# Side-chain changes in a minibinder against a DUF1311 domain-containing protein

The target is a DUF1311 domain-containing protein from Enterobacterales.

Target sequence: MKKRLLLALTLTALQMSSHAGAAANCSLATSDNEMSACATGNKNQAEQALNKEYAAAKQRIGQAYRNDQALGKQYLDTLLNAQRGWLKYRDGQCELEAFLAEEGSSANRALINDCVARLDNDRISQLKGMPYQ

Starting binder sequence: SREERDRAYRELFRRYYDYLKRDFDRLVAENAGLKNPAYDGYVEKFRAVLAEAKARLAGGDVSPATNEKIAFYLLRLTWILREMEAIAAQ

Predicted starting complex, target first:
């Protein structure tokens, strides 16, 4: 009974080890449709995790600058501009990585979604380091 | 012909995928997903196959349907390589 519970938790932890978040292990997909759904699911999870970490970074910055709210606002405005620039970079980069797949195809979309999930997780790591002090 | 090239590309990447998937499944089962120094040499072989898949897509004159099939094999190879690299990095 104890070993079965540990095995279930271990399998869940192995799935989480493929990404910083709770991403599914897409290498287990066996059909093109399963691959597409898995890439979409991982992209959606990474987007949710990115939004969550961005909000958490804003709260850490607000707390760090609680005694200088004008400077804190300047930090947050700079972060917003950086985040908008990064989103433009991410979308262009992922289009380039999927470029060899036929435009408008399910494979092109799956390659884009896989790339977005990867870059979102990289950005989450950067946001966790904020504020730089 | 274009049809003959399409069939040859699909069969080539089907065979690559079948070998890599079988070997990946065996390595995971034999090691319970734990690190093994043998993974490092295998990772380099998988990187070479991935690079060949990309080159074939870029240079091929294949139908849109065949392009999509090969692009899904590219994604499958990418995921297998990432899992092999993650295991090797433990």
């Amino acid at each position: 009974m104890k070993k079965r519970l540990l095995l279930a938790l271990t399998l869940t932890a192995l799935q989480m080890s493929s990404h910083a978040g709770a991403a599914a292990n897409c290498s287990l997909a066996t059909s093109d449709n399963e691959m597409s759904a898995c890439a979409t699911g991982n992209k959606n999870q990474a987007e949710q995790a990115l939004n969550k970490e961005y909000a958490a970074a804003k709260q850490r910055i607000g707390q760090a600058y609680r005694n200088d709210q004008a400077l804190g606002k300047q930090y947050l405005d700079t972060l917003l501009n950086a985040q908008r620039g990064w989103l433009k970079y991410r979308d262009g980069q992922c289009e380039l990585e999927a470029f060899l797949a036929e435009e408008g195809s399910s494979a092109n979309r799956a390659l884009i979604n896989d790339c977005v999930a990867r870059l979102d997780n990289d950005r989450i790591s950067q946001l966790k380091g904020m504020p730089y002090q | 012909s274009r049809e003959e090239r399409d069939r040859a590309y699909r069969e080539l990447f089907r065979r690559y995928y079948d070998y890599l998937k079988r070997d990946f499944d065996r390595l995971v089962a034999e090691n319970a997903g734990l690190k093994n120094p043998a993974y490092d040499g295998y990772v380099e072989k998988f990187r070479a196959v991935l690079a060949e898949a990309k080159a074939r897509l870029a240079g091929g004159d294949v139908s849109p349907a065949t392009n999509e099939k090969i692009a899904f094999y590219l994604l499958r190879l990418t995921w297998i390589l990432r899992e092999m690299e993650a295991i090797a990095a433990q």

Every structure and binding effect described here is a computational prediction, not a measurement.

## Step 1: Phe72→Leu and Arg76→His

Both changes lie in the binder's third helix. Phe72 rests against target Asp32, Met35, Ser106 and Ala107, while Arg76 touches Met35 and forms a salt bridge with Asp32. The pair likely gives a better binder than the starting design, and the variant becomes the template, the best design so far, on which further changes are made.

Leu72 keeps the phenylalanine's contacts except Ser106. His76 gives up the salt bridge, lies against target Ser27 and Met35, and hydrogen-bonds to the Ser27 backbone. The binder also shifts: its Arg2 and Arg5 pair with target Glu102, its Asp6 comes near that like charge, and its Leu57 and Asn67 lose interactions with the Leu100–Glu102 loop. This step alone cannot apportion the gain.

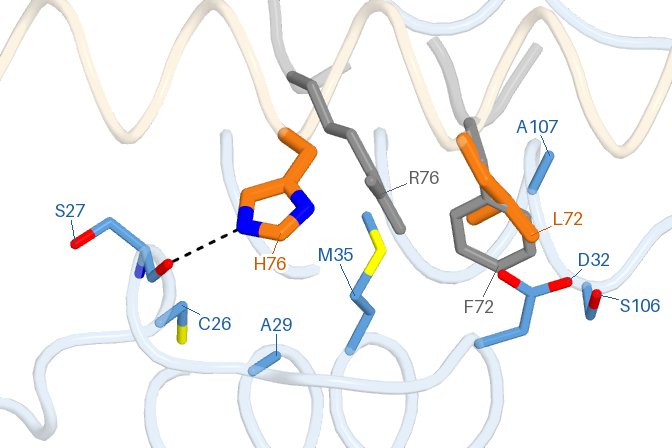
Phe72→Leu and Arg76→His near target Ser27, Asp32, Met35 and Ala107, with old side chains in gray, new ones in orange and target residues in blue. These views use one predicted model apiece and draw its polar contacts as dashes; the text follows the consensus of the predictions, so the two can differ.

## Step 2: Leu72→Phe

This change restores the original residue where binder Leu72 touches target Asp32, Met35 and Ala107. Probably, it leaves the binder holding the target more tightly, and it is carried forward.

Phe72 reaches target Ser106 again, although binder Glu68 loses a hydrogen bond to that serine. The broad ring may fill the space between the target helices better than leucine. The new template differs from the start only by Arg76→His, so the histidine is beneficial by itself.

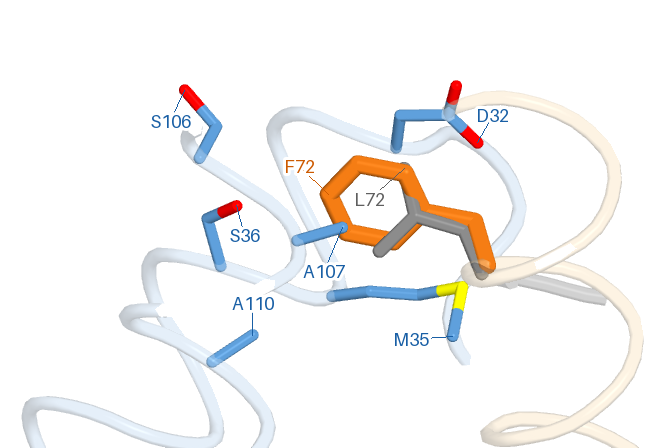
Leu72→Phe among target Asp32, Met35, Ser106 and Ala107.

## Step 3: Tyr9→Arg

Tyr9, in the binder's first helix, lies along the target loop at Leu100, Ala101 and Glu102. With arginine here, predicted binding holds steady, and the template is unchanged.

Arg9 covers the same residues and hydrogen-bonds to the Leu100 backbone. Binder Glu68 gains a hydrogen bond to target Ser105, but the binder's Arg5 loses its salt bridge to Glu102 and its Leu74 leaves Leu100. Gains and losses may cancel.

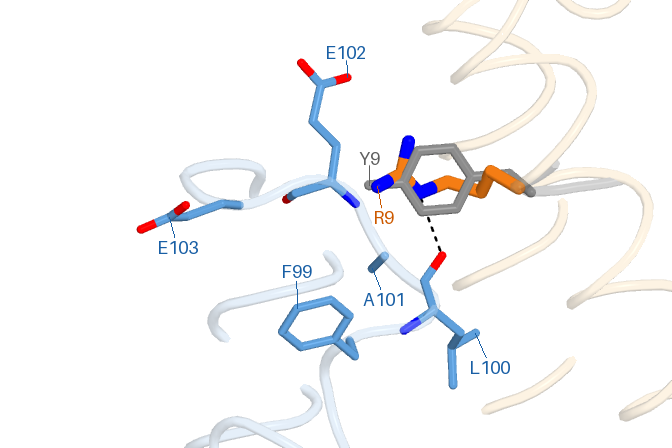
Tyr9→Arg beside target Leu100, Ala101 and Glu102.

## Step 4: Leu12→Met and Glu85→Asn

Leu12, in the binder's first helix, contacts target Leu100, whereas Glu85, in the third, has no persistent partner on the target. The model suggests that the two changes leave affinity about where it was, and neither is kept.

Met12 only grazes target Phe99 and Leu100, and Asn85 also stays clear of the target. Close packing at position 12 seems dispensable, though neither change is tested alone.

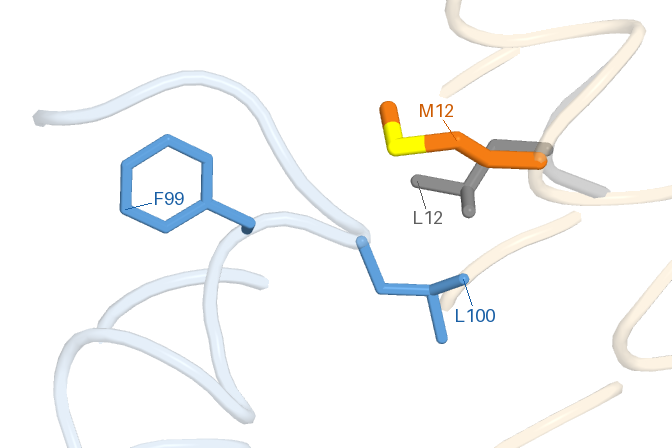
Leu12→Met near target Phe99 and Leu100.

## Step 5: Phe72→Asn

Consider Phe72→Asn, which puts a small amide in place of the binder ring that meets target Asp32, Met35, Ser106 and Ala107. It is predicted to worsen binding greatly, so Phe72 stays.

Asn72 hydrogen-bonds to Asp32 and still touches Met35 and Ala107, but not Ser106. The binder moves, losing the salt bridges from its Arg2 and Arg5 to target Glu102, while its Pro64 and Asn67 engage that loop. The order of phenylalanine, then leucine, then asparagine suggests that nonpolar surface is worth more here than a hydrogen bond.

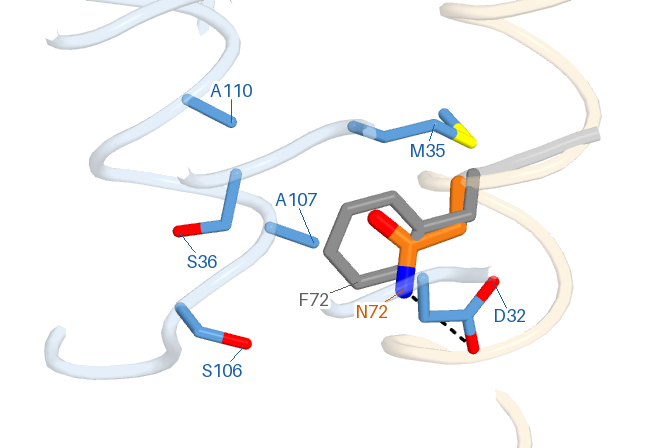
Phe72→Asn among target Asp32, Met35, Ser106 and Ala107.

## Step 6: Phe13→Leu

Phe13, in the binder's first helix, sits against target Leu100. Per the model, binding after the change to leucine moves upward, and this variant becomes the template.

Leu13 still meets Leu100, while binder Arg5 loses its salt bridge to Glu102 and binder Leu74 its contact with Leu100. These contacts do not explain the gain. A smaller side chain may simply fit more comfortably against the loop.

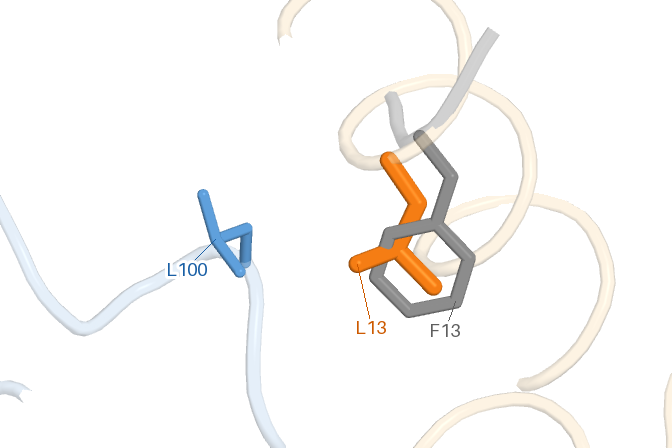
Phe13→Leu next to target Leu100.

## Step 7: Leu75→Glu

Leu75, in the binder's third helix, nestles among Met35, Ala110, Leu111 and Asp114, all on target helices. Glutamate here likely makes a far poorer binder than the template and is not adopted.

The variant has no reliably modelled position on the target, so its contacts are unknown. A carboxylate would probably be costly to bury in this largely nonpolar patch, and Asp114 would be expected to repel it.

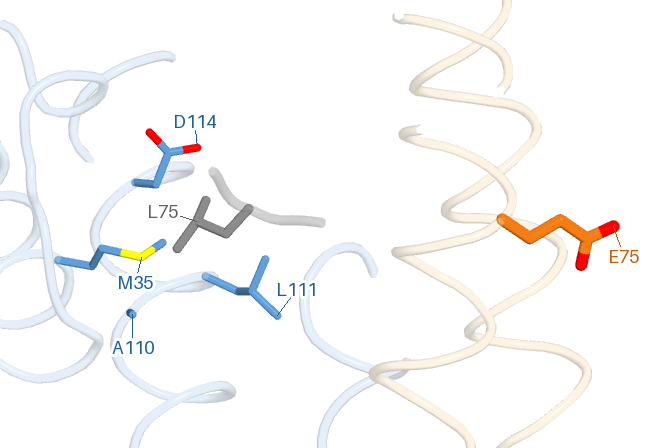
Leu75→Glu with target Met35, Ala110, Leu111 and Asp114, the variant overlaid on the template's pose.

## Step 8: Leu75→Pro

Proline replaces the same binder leucine, which contacts target Met35, Ala110, Leu111 and Asp114. The change probably leaves the binder gripping the target much less tightly, and the template stands.

Again, no trustworthy complex emerges. Proline lacks leucine's reach and cannot donate a backbone hydrogen bond, so it may both vacate the patch and distort the helix.

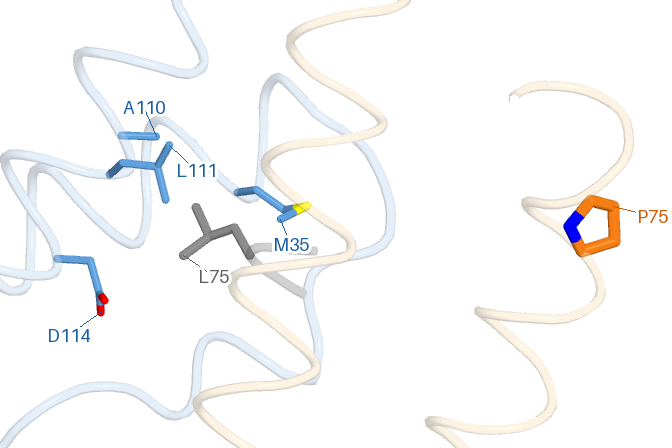
Leu75→Pro superposed on the template's pose, beside target Met35, Ala110, Leu111 and Asp114.

## Step 9: Glu83→Asn

Glu83, late in the binder's third helix, touches the target loop residue Asn25. With asparagine, computed binding is essentially unchanged, and the template keeps Glu83.

Asn83 hydrogen-bonds to target Asn25 and Ser27. If this spot is exposed to solvent, those bonds may merely replace bonds to water.

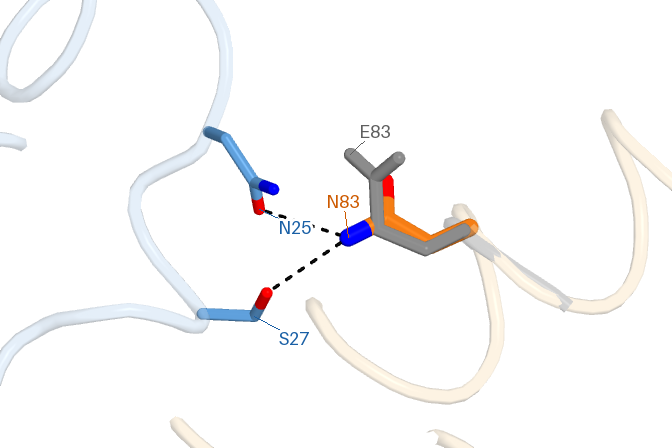
Glu83→Asn near target Asn25 and Ser27.

## Step 10: Leu13→Trp

Tryptophan replaces binder Leu13, which leans on target Leu100. The model suggests that this leaves affinity far lower than before, so Leu13 remains.

Trp13 also touches Leu100, and binder Arg5 regains its salt bridge to target Glu102, so the contacts alone do not account for the drop. Leucine outperforms both phenylalanine and tryptophan here, which points to limited room for bulk.

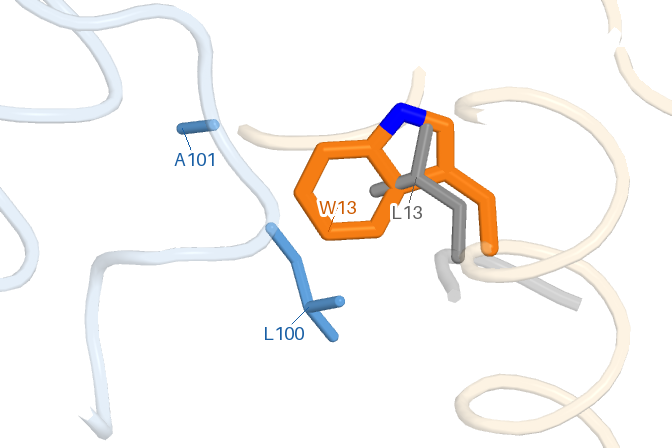
Leu13→Trp beside target Leu100 and Ala101.

## Step 11: Glu83→Arg

Glu83→Arg reverses the charge of the binder residue that rests on target Asn25. The change tends to leave predicted binding alone and is not carried forward.

Arg83 rests on Asn25 as well. Acidic, neutral and basic residues perform alike, suggesting that charge matters little beside this uncharged partner.

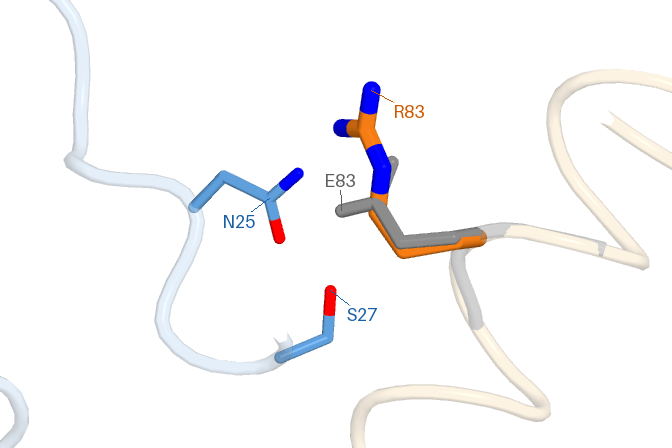
Glu83→Arg near target Asn25 and Ser27.

## Step 12: Trp79→Ser and Glu83→Tyr

Trp79, in the binder's third helix, spans target Cys26, Ser27, Met35, Ala39 and Asp114, and hydrogen-bonds to Asp114. Glu83, one turn along, touches Asn25. Per the model, binding after both changes moves sharply downward, and the template is retained.

Ser79 reaches only Cys26 and Ser27, and Tyr83 just brushes Asn25 and Ser27. Binder Phe72 picks up target Ser36 and Ala110, evidently without compensating. Loss of the indole ring is the more plausible cause, since position 83 tolerates other changes, but neither change is isolated.

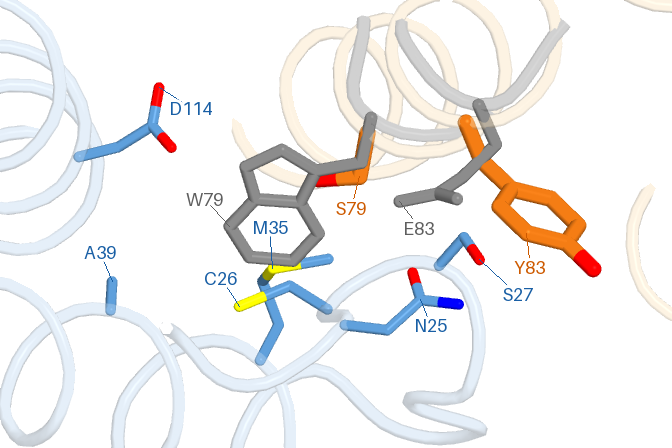
Trp79→Ser and Glu83→Tyr with target Asn25, Cys26, Ser27, Met35, Ala39 and Asp114.

## Step 13: Lys69→Arg

Lys69, in the binder's third helix, forms a salt bridge with target Asp32. The arginine variant is likely on par with the template, which stays as it is.

Arg69 keeps the positive charge but makes only glancing contact with Asp32. A close ion pair here therefore appears to add little.

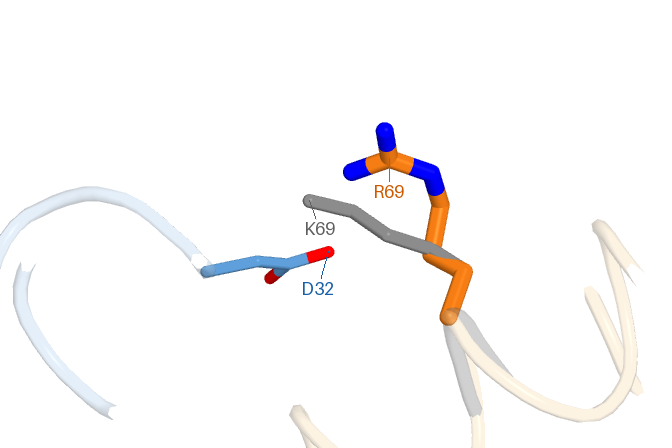
Lys69→Arg near target Asp32, with the template overlaid on the variant's pose.

## Step 14: Leu75→Arg

This change places a long, basic side chain where binder Leu75 meets target Met35, Ala110, Leu111 and Asp114. It probably leaves the binder attached far less tightly, and Leu75 is kept.

The model cannot place the variant with confidence. Arginine could in principle pair with Asp114, yet it fares badly, as glutamate and proline do. The common factor is probably the loss of leucine's nonpolar fit.

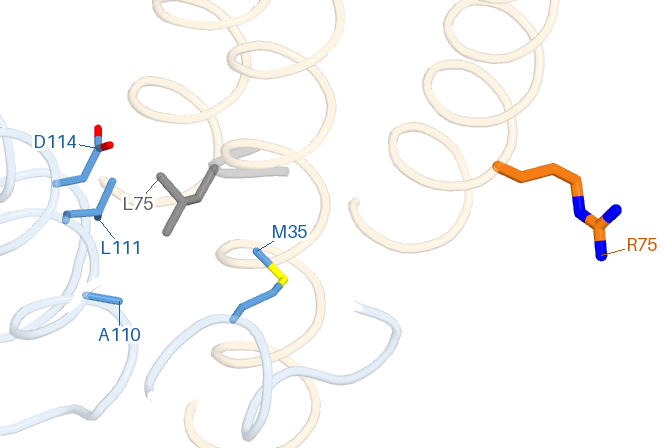
Leu75→Arg laid onto the template's pose, with target Met35, Ala110, Leu111 and Asp114.

## Step 15: Ile80→Tyr

Ile80, in the binder's third helix, makes only marginal contact with target Ser27. With tyrosine, modelled binding stays level with the template, and the change is set aside.

Tyr80 settles against Ser27, but binder Trp79 loses target Ala39 and binder Glu83 loses Asn25. The larger ring seems to redistribute contact without improving the overall fit.

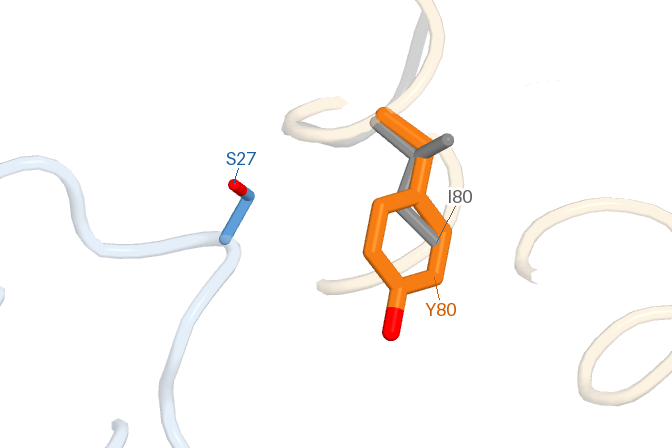
Ile80→Tyr beside target Ser27, with the template superposed on the variant's pose.

## Step 16: Lys45→Gln

Lys45, in the binder's second helix, hydrogen-bonds to the backbone of target Ser27. The model suggests that glutamine leaves affinity much as it was, and the template keeps lysine.

Gln45 also bonds to the Ser27 backbone. A neutral hydrogen-bond donor apparently serves as well as a charged one.

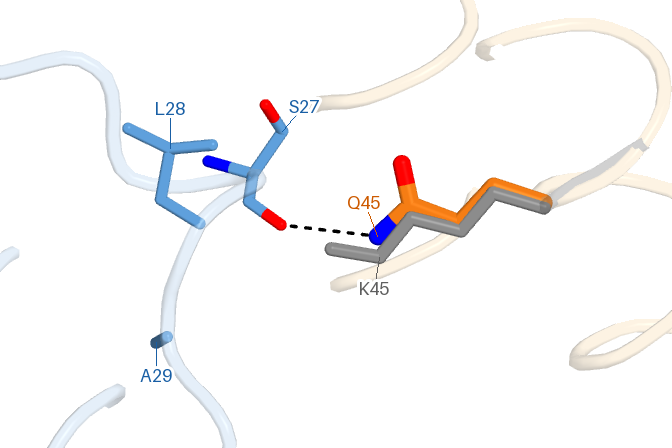
Lys45→Gln near target Ser27, Leu28 and Ala29.

## Step 17: Tyr9→Arg

Consider Tyr9→Arg again, now in a template carrying Leu13, where binder Tyr9 still lines target Leu100, Ala101 and Glu102. The change tends to have no clear effect on predicted binding and is not kept.

Arg9 preserves that packing and this time hydrogen-bonds to the backbone of target Phe99, while binder Leu12 moves from Leu100 to Phe99. Arginine's long aliphatic stem may stand in for the ring, with the added bond bringing no net benefit.

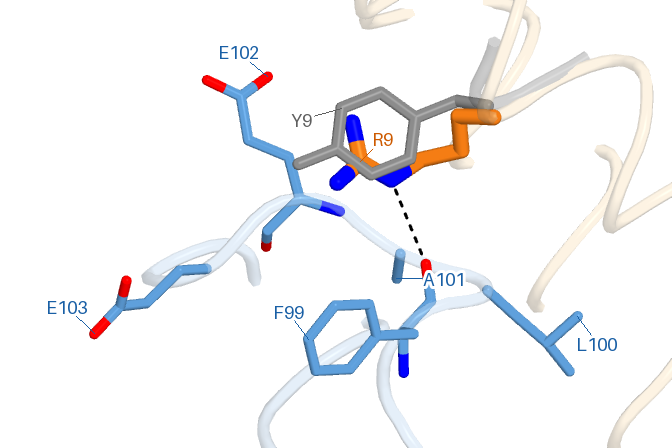
Tyr9→Arg beside target Phe99, Leu100, Ala101 and Glu102.

## The final design

The best design is the template from step 6, which differs from the start by Phe13→Leu and Arg76→His. It is predicted to bind far better than the starting design, and its interface is modelled with confidence.

Final binder sequence: SREERDRAYRELLRRYYDYLKRDFDRLVAENAGLKNPAYDGYVEKFRAVLAEAKARLAGGDVSPATNEKIAFYLLHLTWILREMEAIAAQ

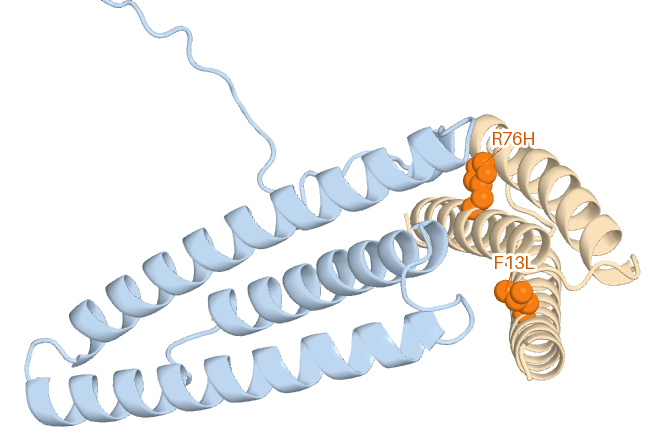
The whole final complex, with the target in pale blue, the binder in pale orange and the side chains that differ from the start as orange spheres.

## What this target wants from a binder

The predictions favor a third helix that presents Phe72, Leu75 and Trp79 around target Met35. Position 72 does best with an aromatic ring, and position 75 with leucine against Ala110 and Leu111. Tryptophan at 79, bonded to target Asp114, appears important, although that evidence comes from a paired change. At position 76, histidine reaching the target's Ser27 backbone is preferred to arginine paired with Asp32.

The first helix covers target Leu100 with Tyr9, Leu12, Leu13 and Tyr16, and leucine is the best residue tried at 13. Positions 9, 12, 45, 69, 80, 83 and 85 accept the changes tested, apart from tyrosine at 83, which cannot be judged separately. Extra hydrogen bonds from positions 9 and 83 bring no predicted gain.

The predictions argue against charge or proline at 75, a small polar residue at 72, bulky aromatics at 13 and, less certainly, shrinking Trp79.